# A Minibinder for a Streptomyces Anti-Anti-Sigma Factor

A solitary tyrosine marked the largely helical site studied here, on an anti-anti-sigma factor from Streptomyces. It shared that surface with leucines, small polar residues and several arginines. Its partner was a 77-residue minibinder.

Target sequence: MDRSDHWPGIGASYARGPLWVIELKGDFDHENVESVAQATALAFRMHEGPVAFDMKALTFCDSSLLNHVLRVARQRRLLLVAVPQQAMRVFELTGTCDYLEMCDSVAEAVGRAARNDG

Starting binder sequence: MKRRLKLSPKNLLRLGILLGLDDVEDPEIKKAIKEVAKEFSVEEKKEIMKELYEELGYDYEKEKKEFIKNNPDFLKN

All structures and outcomes were computed by a predictive model, and none was measured. Every substitution was made in the binder, and each mutant was compared with the parent, meaning the best design up to that point.

## 1. L5S

The L5S mutant showed reduced predicted binding. In the parent, the binder's L5 lay in a loop and packed against target Y99. Serine replaced this with a backbone hydrogen bond to the tyrosine. The binder's L7 came to rest on the ring, while its E25 stopped packing against target R71. These exchanges apparently did not repay the loss of leucine's nonpolar surface, and L5 was kept.

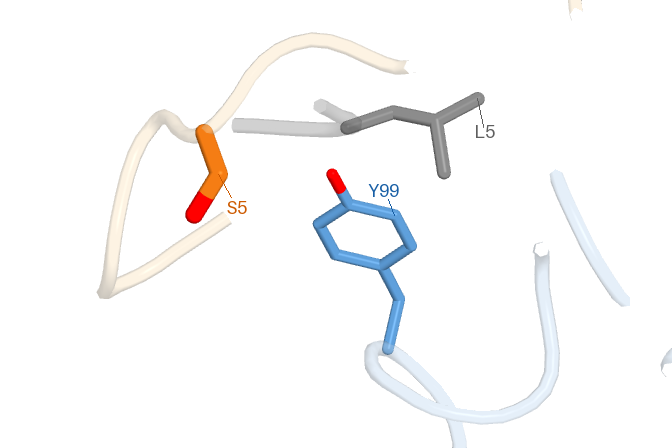
L5S beside target Y99, with the parent laid onto the new pose, the old side chain in gray, the new one in orange and target residues in blue. Here and below, any dashes link polar atoms that lie close in one sampled model; the text follows the consensus of the predictions, so the two can differ.

## 2. R4P

By the model's reckoning, R4P gave a stronger binder than the parent. The old arginine had only grazed target Y99, and proline made similarly faint contact with Y99 and R74. The larger change was among other binder residues: K2 and I29 now packed on target R74, and R3 formed a backbone-to-backbone hydrogen bond with it. Proline may have helped by restraining the loop or by removing a positive charge near that arginine. This mutant became the parent.

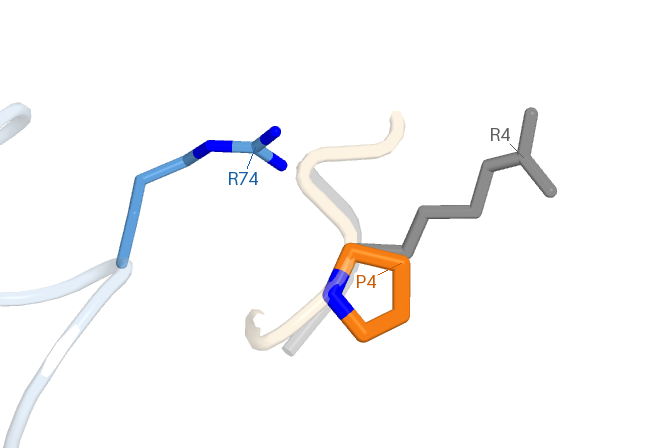
R4P with target R74.

## 3. L56P

Carrying L56P, the binder was predicted to bind worse than the parent. L56, in its third helix, had packed on target R89, V90 and L93, whereas proline held no steady contact. The binder's R3 and E55 gained packing, but R3 and R14 lost hydrogen bonds to the target backbone, and L7 left target G95. Proline lacks both leucine's reach and the amide hydrogen that a helix uses, so it probably cost packing and local structure together. Leucine stayed.

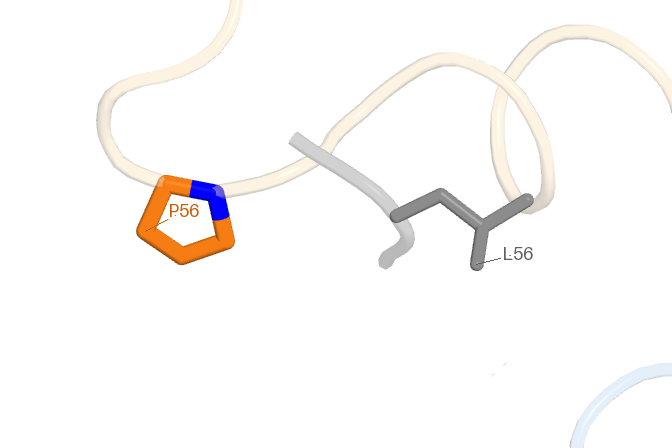
L56P, with the parent laid onto the new pose and no target residue near enough to draw.

## 4. D26W

For D26W, the computed verdict was impaired binding. The binder's loop residue D26 had both packed on target R74 and formed a salt bridge with it. Tryptophan preserved only the packing. The binder's R3 also lost hydrogen bonds to the backbone of target A73 and R74, although K6 gained one to target Y99. A carboxylate seemed to suit this arginine better than a large neutral ring, and D26 was retained.

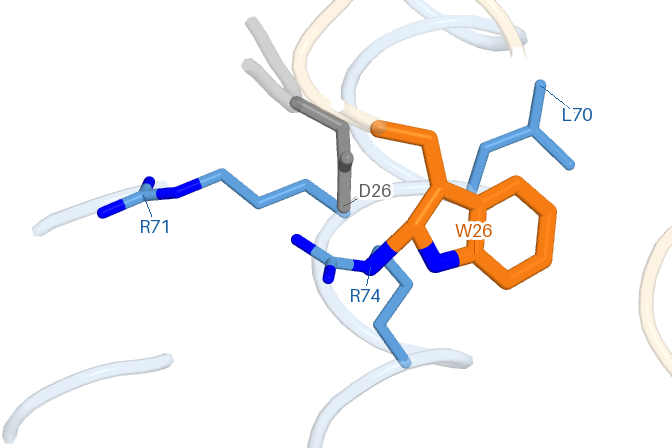
D26W with target L70, R71 and R74.

## 5. L5R

The L5R mutant fell far short of the parent in predicted binding. The model could not place it on the target with confidence, so no new contacts could be read. Arginine put a charge where leucine had rested on target Y99. Together with the serine result, this suggested that binder position 5 favored a nonpolar side chain. The parent stood.

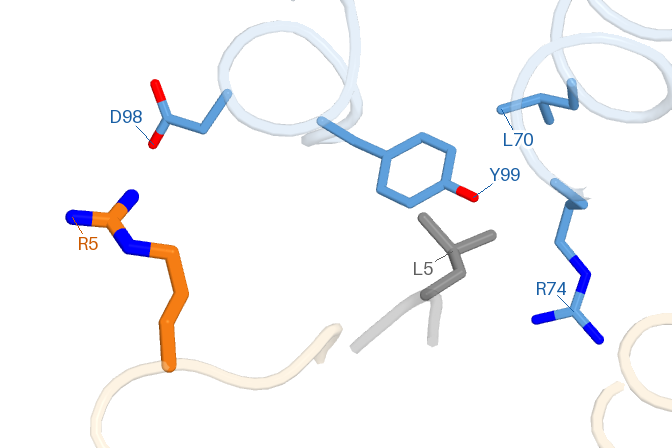
L5R laid onto the parent's pose, with target L70, R74, D98 and Y99.

## 6. L5R, L15I, L18Q and E55K

The mutant combining L5R, L15I, L18Q and E55K showed greatly reduced predicted binding, and its pose was unreliable. In the parent, L15 had packed on target L66, L70 and T94, and the backbone of L18 had bonded to target S63. E55K reversed the charge of a residue paired with target R89. Since L5R had been severely damaging alone, the other substitutions could not be judged. None was kept.

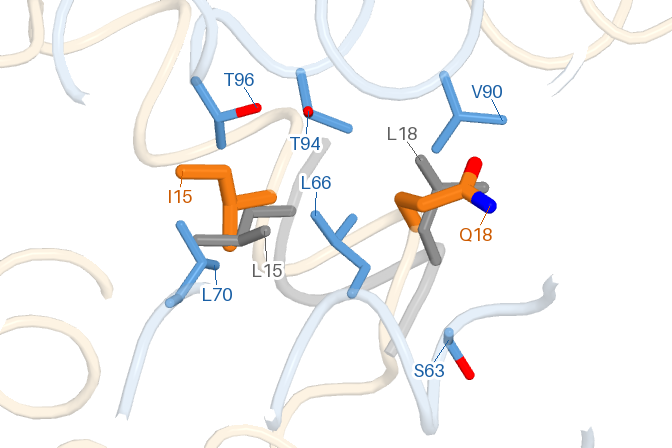
L15I and L18Q with target S63, L66, L70, V90, T94 and T96.

## 7. V24A

The model rated V24A a stronger binder than the parent. Both valine and alanine merely brushed target N67 from a binder loop, and the binder's R3 lost its hydrogen bonds to the backbone of target A73 and R74. The contacts did not explain the gain. A24 was carried forward.

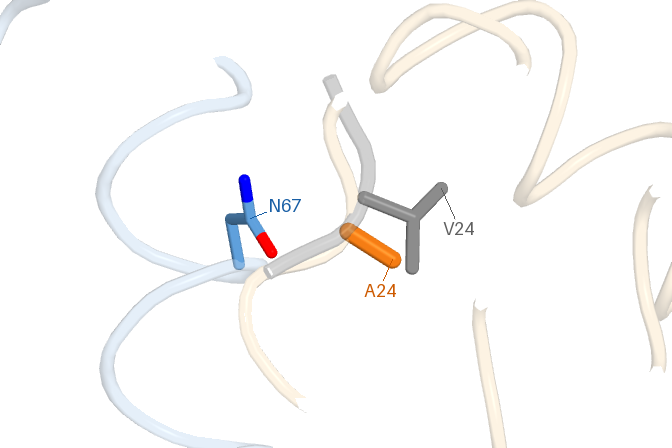
V24A with target N67.

## 8. L19T

With L19T, the binder was expected to bind less well than the parent. From the first helix, L19 had packed on target S63 and N67. Threonine reached only N67, and the binder's L15 lost its packing on target T94. Although these target residues were polar, the length and hydrocarbon surface of leucine appeared to suit them better than a short, branched side chain bearing a hydroxyl. L19 remained.

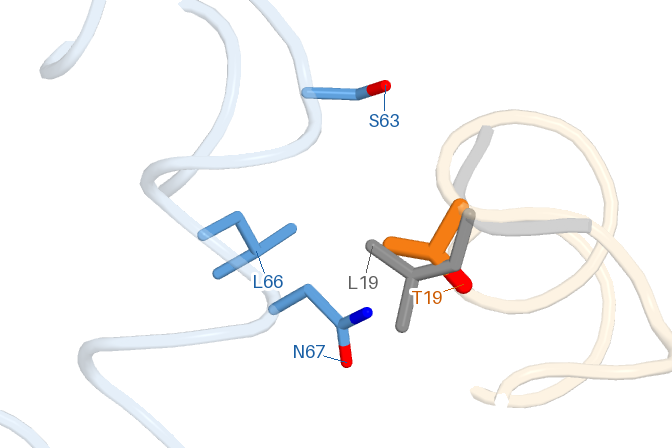
L19T with target S63, L66 and N67.

## 9. L7P

The predicted verdict on L7P was a severely impaired binder. L7 had packed on target G95 and T96, but proline scarcely reached T94 and G95, and the whole pose shifted. The binder's R14 and Y58 found new packing on target L93 and F60, while R3 lost its hydrogen bond to the Y99 backbone and E28 its salt bridge to target R74. Glycine leaves room for a partner's side chain, and leucine probably anchored the loop by filling it. The substitution was discarded.

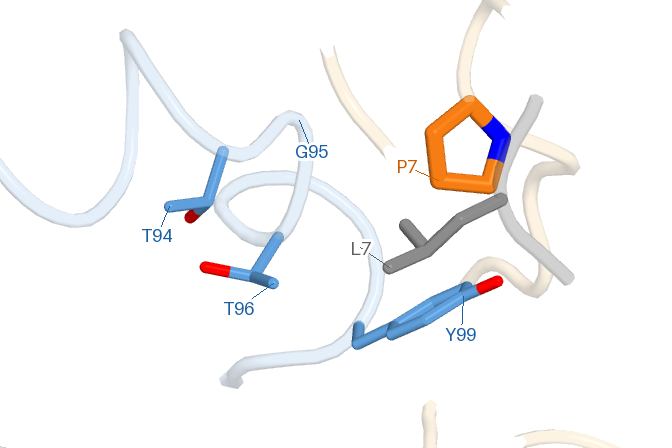
L7P with target T94, G95, T96 and Y99.

## 10. L18F, A24M, E25R and E28Y

Together, L18F, A24M, E25R and E28Y left the binder far behind the parent in modelled binding. F18 gained packing on target S63, L66 and V90, though the binder's L15 lost L66. M24, like alanine, hardly met target N67. E25R turned a salt bridge with target R71 into a close approach of like charges, and E28Y gave up the salt bridge with target R74. The lost charge pairing was a plausible cause, but no substitution was isolated, and all were dropped.

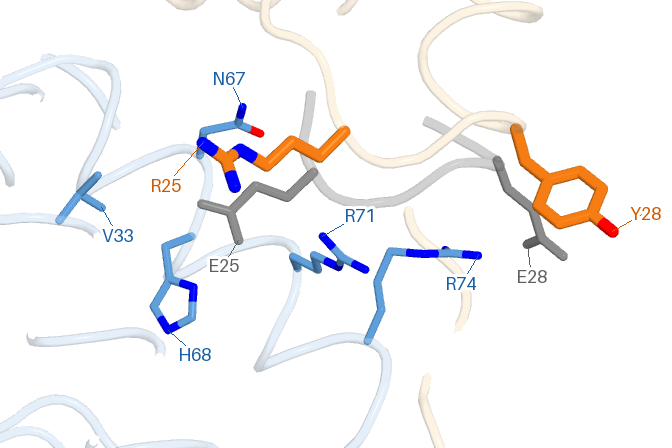
E25R and E28Y with target V33, N67, H68, R71 and R74.

## 11. L18A, E47K, E66K and I68L

The mutant bearing L18A, E47K, E66K and I68L showed weaker predicted binding. Binder positions 47, 66 and 68 had no steady target contact before or after. A18 lacked leucine's backbone hydrogen bond to target S63 and only skimmed S63, V90 and T94, although the binder's R3 and R14 gained contacts. The smaller side chain may have left a gap, but indirect effects of the distant substitutions could not be excluded. The parent was unchanged.

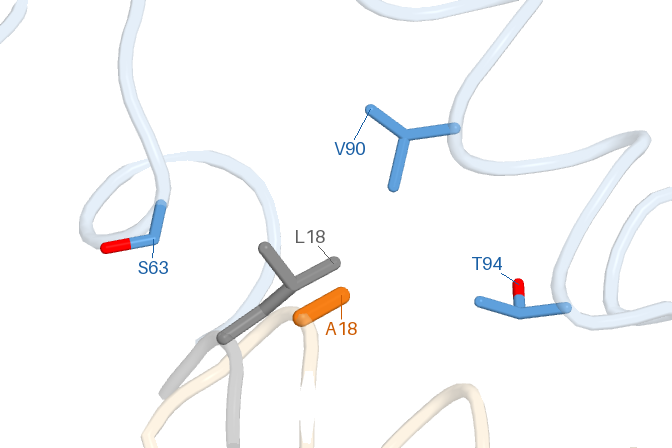
L18A with target S63, V90 and T94.

## 12. P4G, L18K, L19W and E25K

By the model's estimate, P4G, L18K, L19W and E25K together made a far weaker binder, and no trustworthy pose emerged. Glycine removed proline's restraint on the loop, K18 and W19 brought charge and bulk to positions facing target S63, and K25 replaced the acidic partner of target R71. Any of these could have contributed, and none was retained.

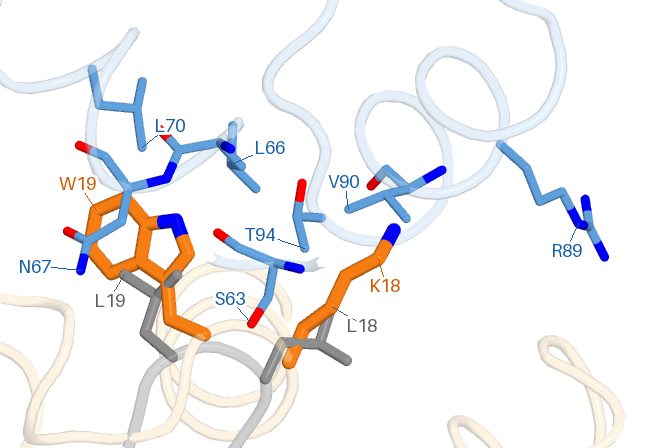
L19W and L18K laid onto the parent's pose, with target S63, L66, N67, L70, R89, V90 and T94.

## 13. L7W, L15A, L18E and E55Y

Carrying L7W, L15A, L18E and E55Y, the binder was predicted to bind much worse, again without a dependable pose. The set enlarged the side chain at target G95, shortened the one spanning target L66, L70 and T94, put a charge near target S63 and removed the acid paired with target R89. The individual costs could not be separated, and the parent was kept.

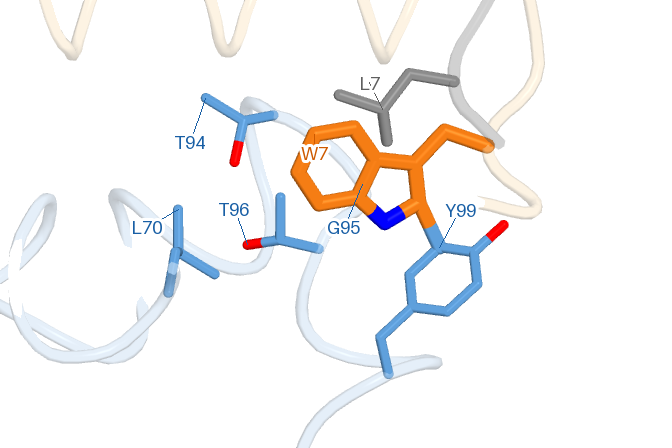
L7W with target L70, T94, G95, T96 and Y99.

## 14. L18Y

For L18Y, the computed verdict was improved binding. The notable contact of L18 had been its backbone hydrogen bond to target S63. Tyrosine instead packed on target S63, L66 and V90, and the binder's N11 gained packing on target G95. The ring probably covered a partly nonpolar patch that leucine had used poorly. Phenylalanine had reached the same residues in mutant 10, where the accompanying substitutions may have masked any benefit. The L18Y mutant became the parent.

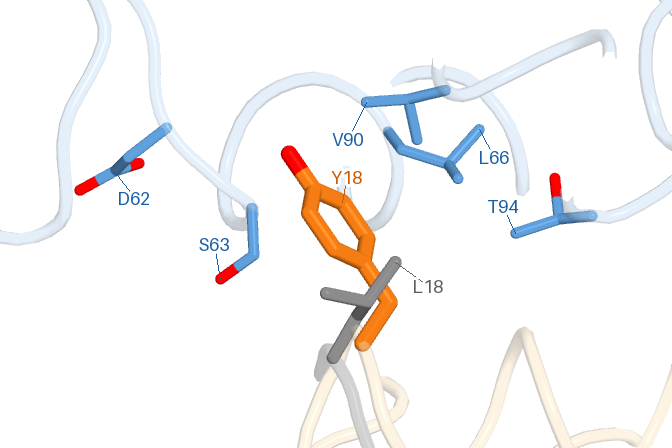
L18Y with target D62, S63, L66, V90 and T94.

## 15. L12W, E44K, E63Y and K64Y

The combination of L12W, E44K, E63Y and K64Y outperformed the parent in predicted binding. None of these helical binder positions touched the target steadily, before or after. Elsewhere, the binder's I29 gained packing on target L70 and E55 a backbone hydrogen bond to target R89, while N11 lost target G95. The effect was presumably indirect and could not be credited to any one substitution. All were carried forward.

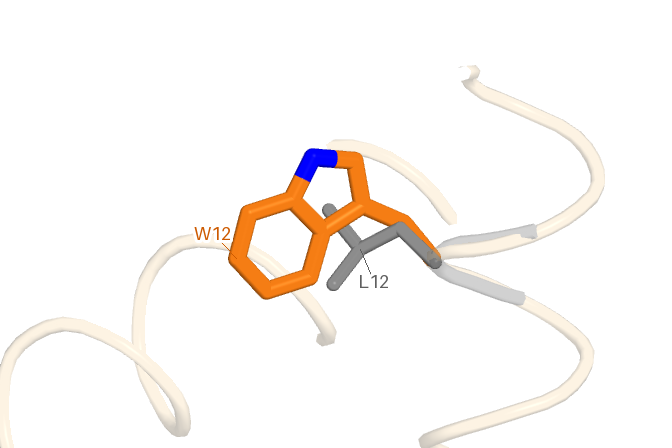
L12W, with no target residue near enough to draw.

## 16. Y18L

The Y18L mutant showed reduced predicted binding. Restoring leucine brought back the backbone hydrogen bond to target S63 but gave up the ring's packing on S63, L66 and V90. The preference for tyrosine thus held on a changed binder, supporting the inference that covering this patch mattered. Y18 stayed.

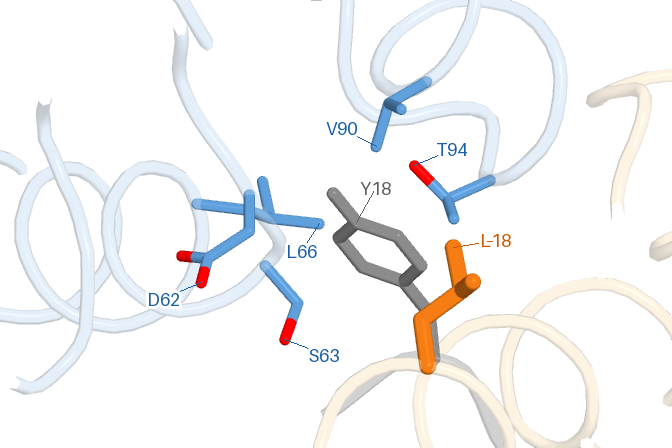
Y18L with target D62, S63, L66, V90 and T94.

## 17. K2R, R3K, Y18L and I29F

The model judged the mutant with K2R, R3K, Y18L and I29F a far weaker binder than the parent. R2 no longer packed on target R74 and only grazed target R77. K3 still lay against target Y99 but lacked arginine's hydrogen bonds to Y99 and R74. L18 packed on target S63 and L66 but missed V90. F29 kept target R74 but lost L70, and the binder's E28 stopped packing on R74. Since Y18L alone had cost less, the other substitutions probably added to the loss, despite the conservative look of the lysine and arginine exchanges. The set was rejected.

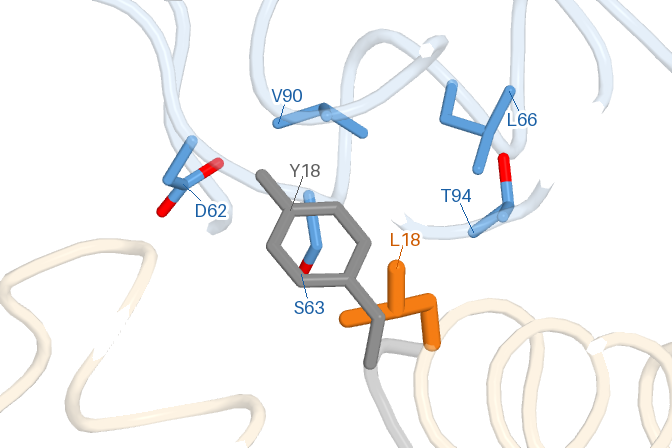
Y18L within the combined mutant, with target D62, S63, L66, V90 and T94.

## What the target wanted from a binder

The best design was mutant 15, which carried R4P, L12W, L18Y, V24A, E44K, E63Y and K64Y. Its predicted binding was far better than that of the starting design, and its interface was modelled with confidence.

Final binder sequence: MKRPLKLSPKNWLRLGIYLGLDDAEDPEIKKAIKEVAKEFSVEKKKEIMKELYEELGYDYEKYYKEFIKNNPDFLKN

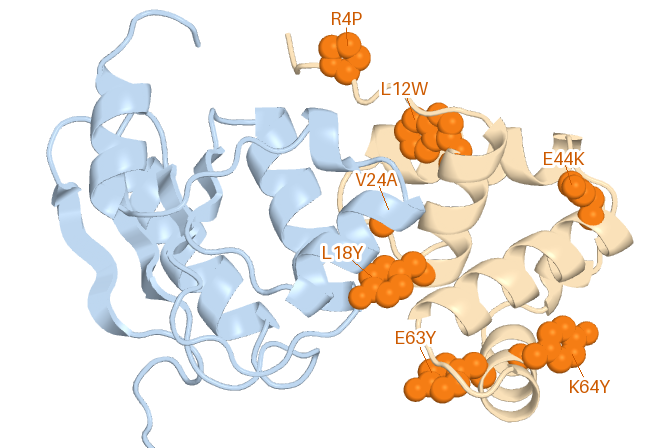
The final complex, with the target in pale blue, the binder in pale orange and the side chains that differ from the start as orange spheres.

The predictions favored a broad, mostly nonpolar contact surface. Single substitutions supported binder leucines at position 5 against target L70 and Y99, at 7 against G95, at 19 against S63, L66 and N67, and at 56 against L93. They also favored tyrosine over leucine at binder position 18, across target S63, L66 and V90. The binder's L15 and L52 completed this surface, though neither was tested alone.

The target's arginines were met by acids: binder E25 paired with R71, D26 and E28 with R74, and E55 with R89. Only D26 was tested singly, but every mutant that replaced one of these acids was predicted to bind worse. The binder's R3 and R14 added hydrogen bonds to the target backbone at Y99 and L93. At the margins, the model preferred proline at binder position 4 and alanine at 24.

The predictions argued against polar or charged replacements for L5, threonine in place of L19, proline in place of L7 or L56, and, more tentatively, positive charges facing the target's arginines.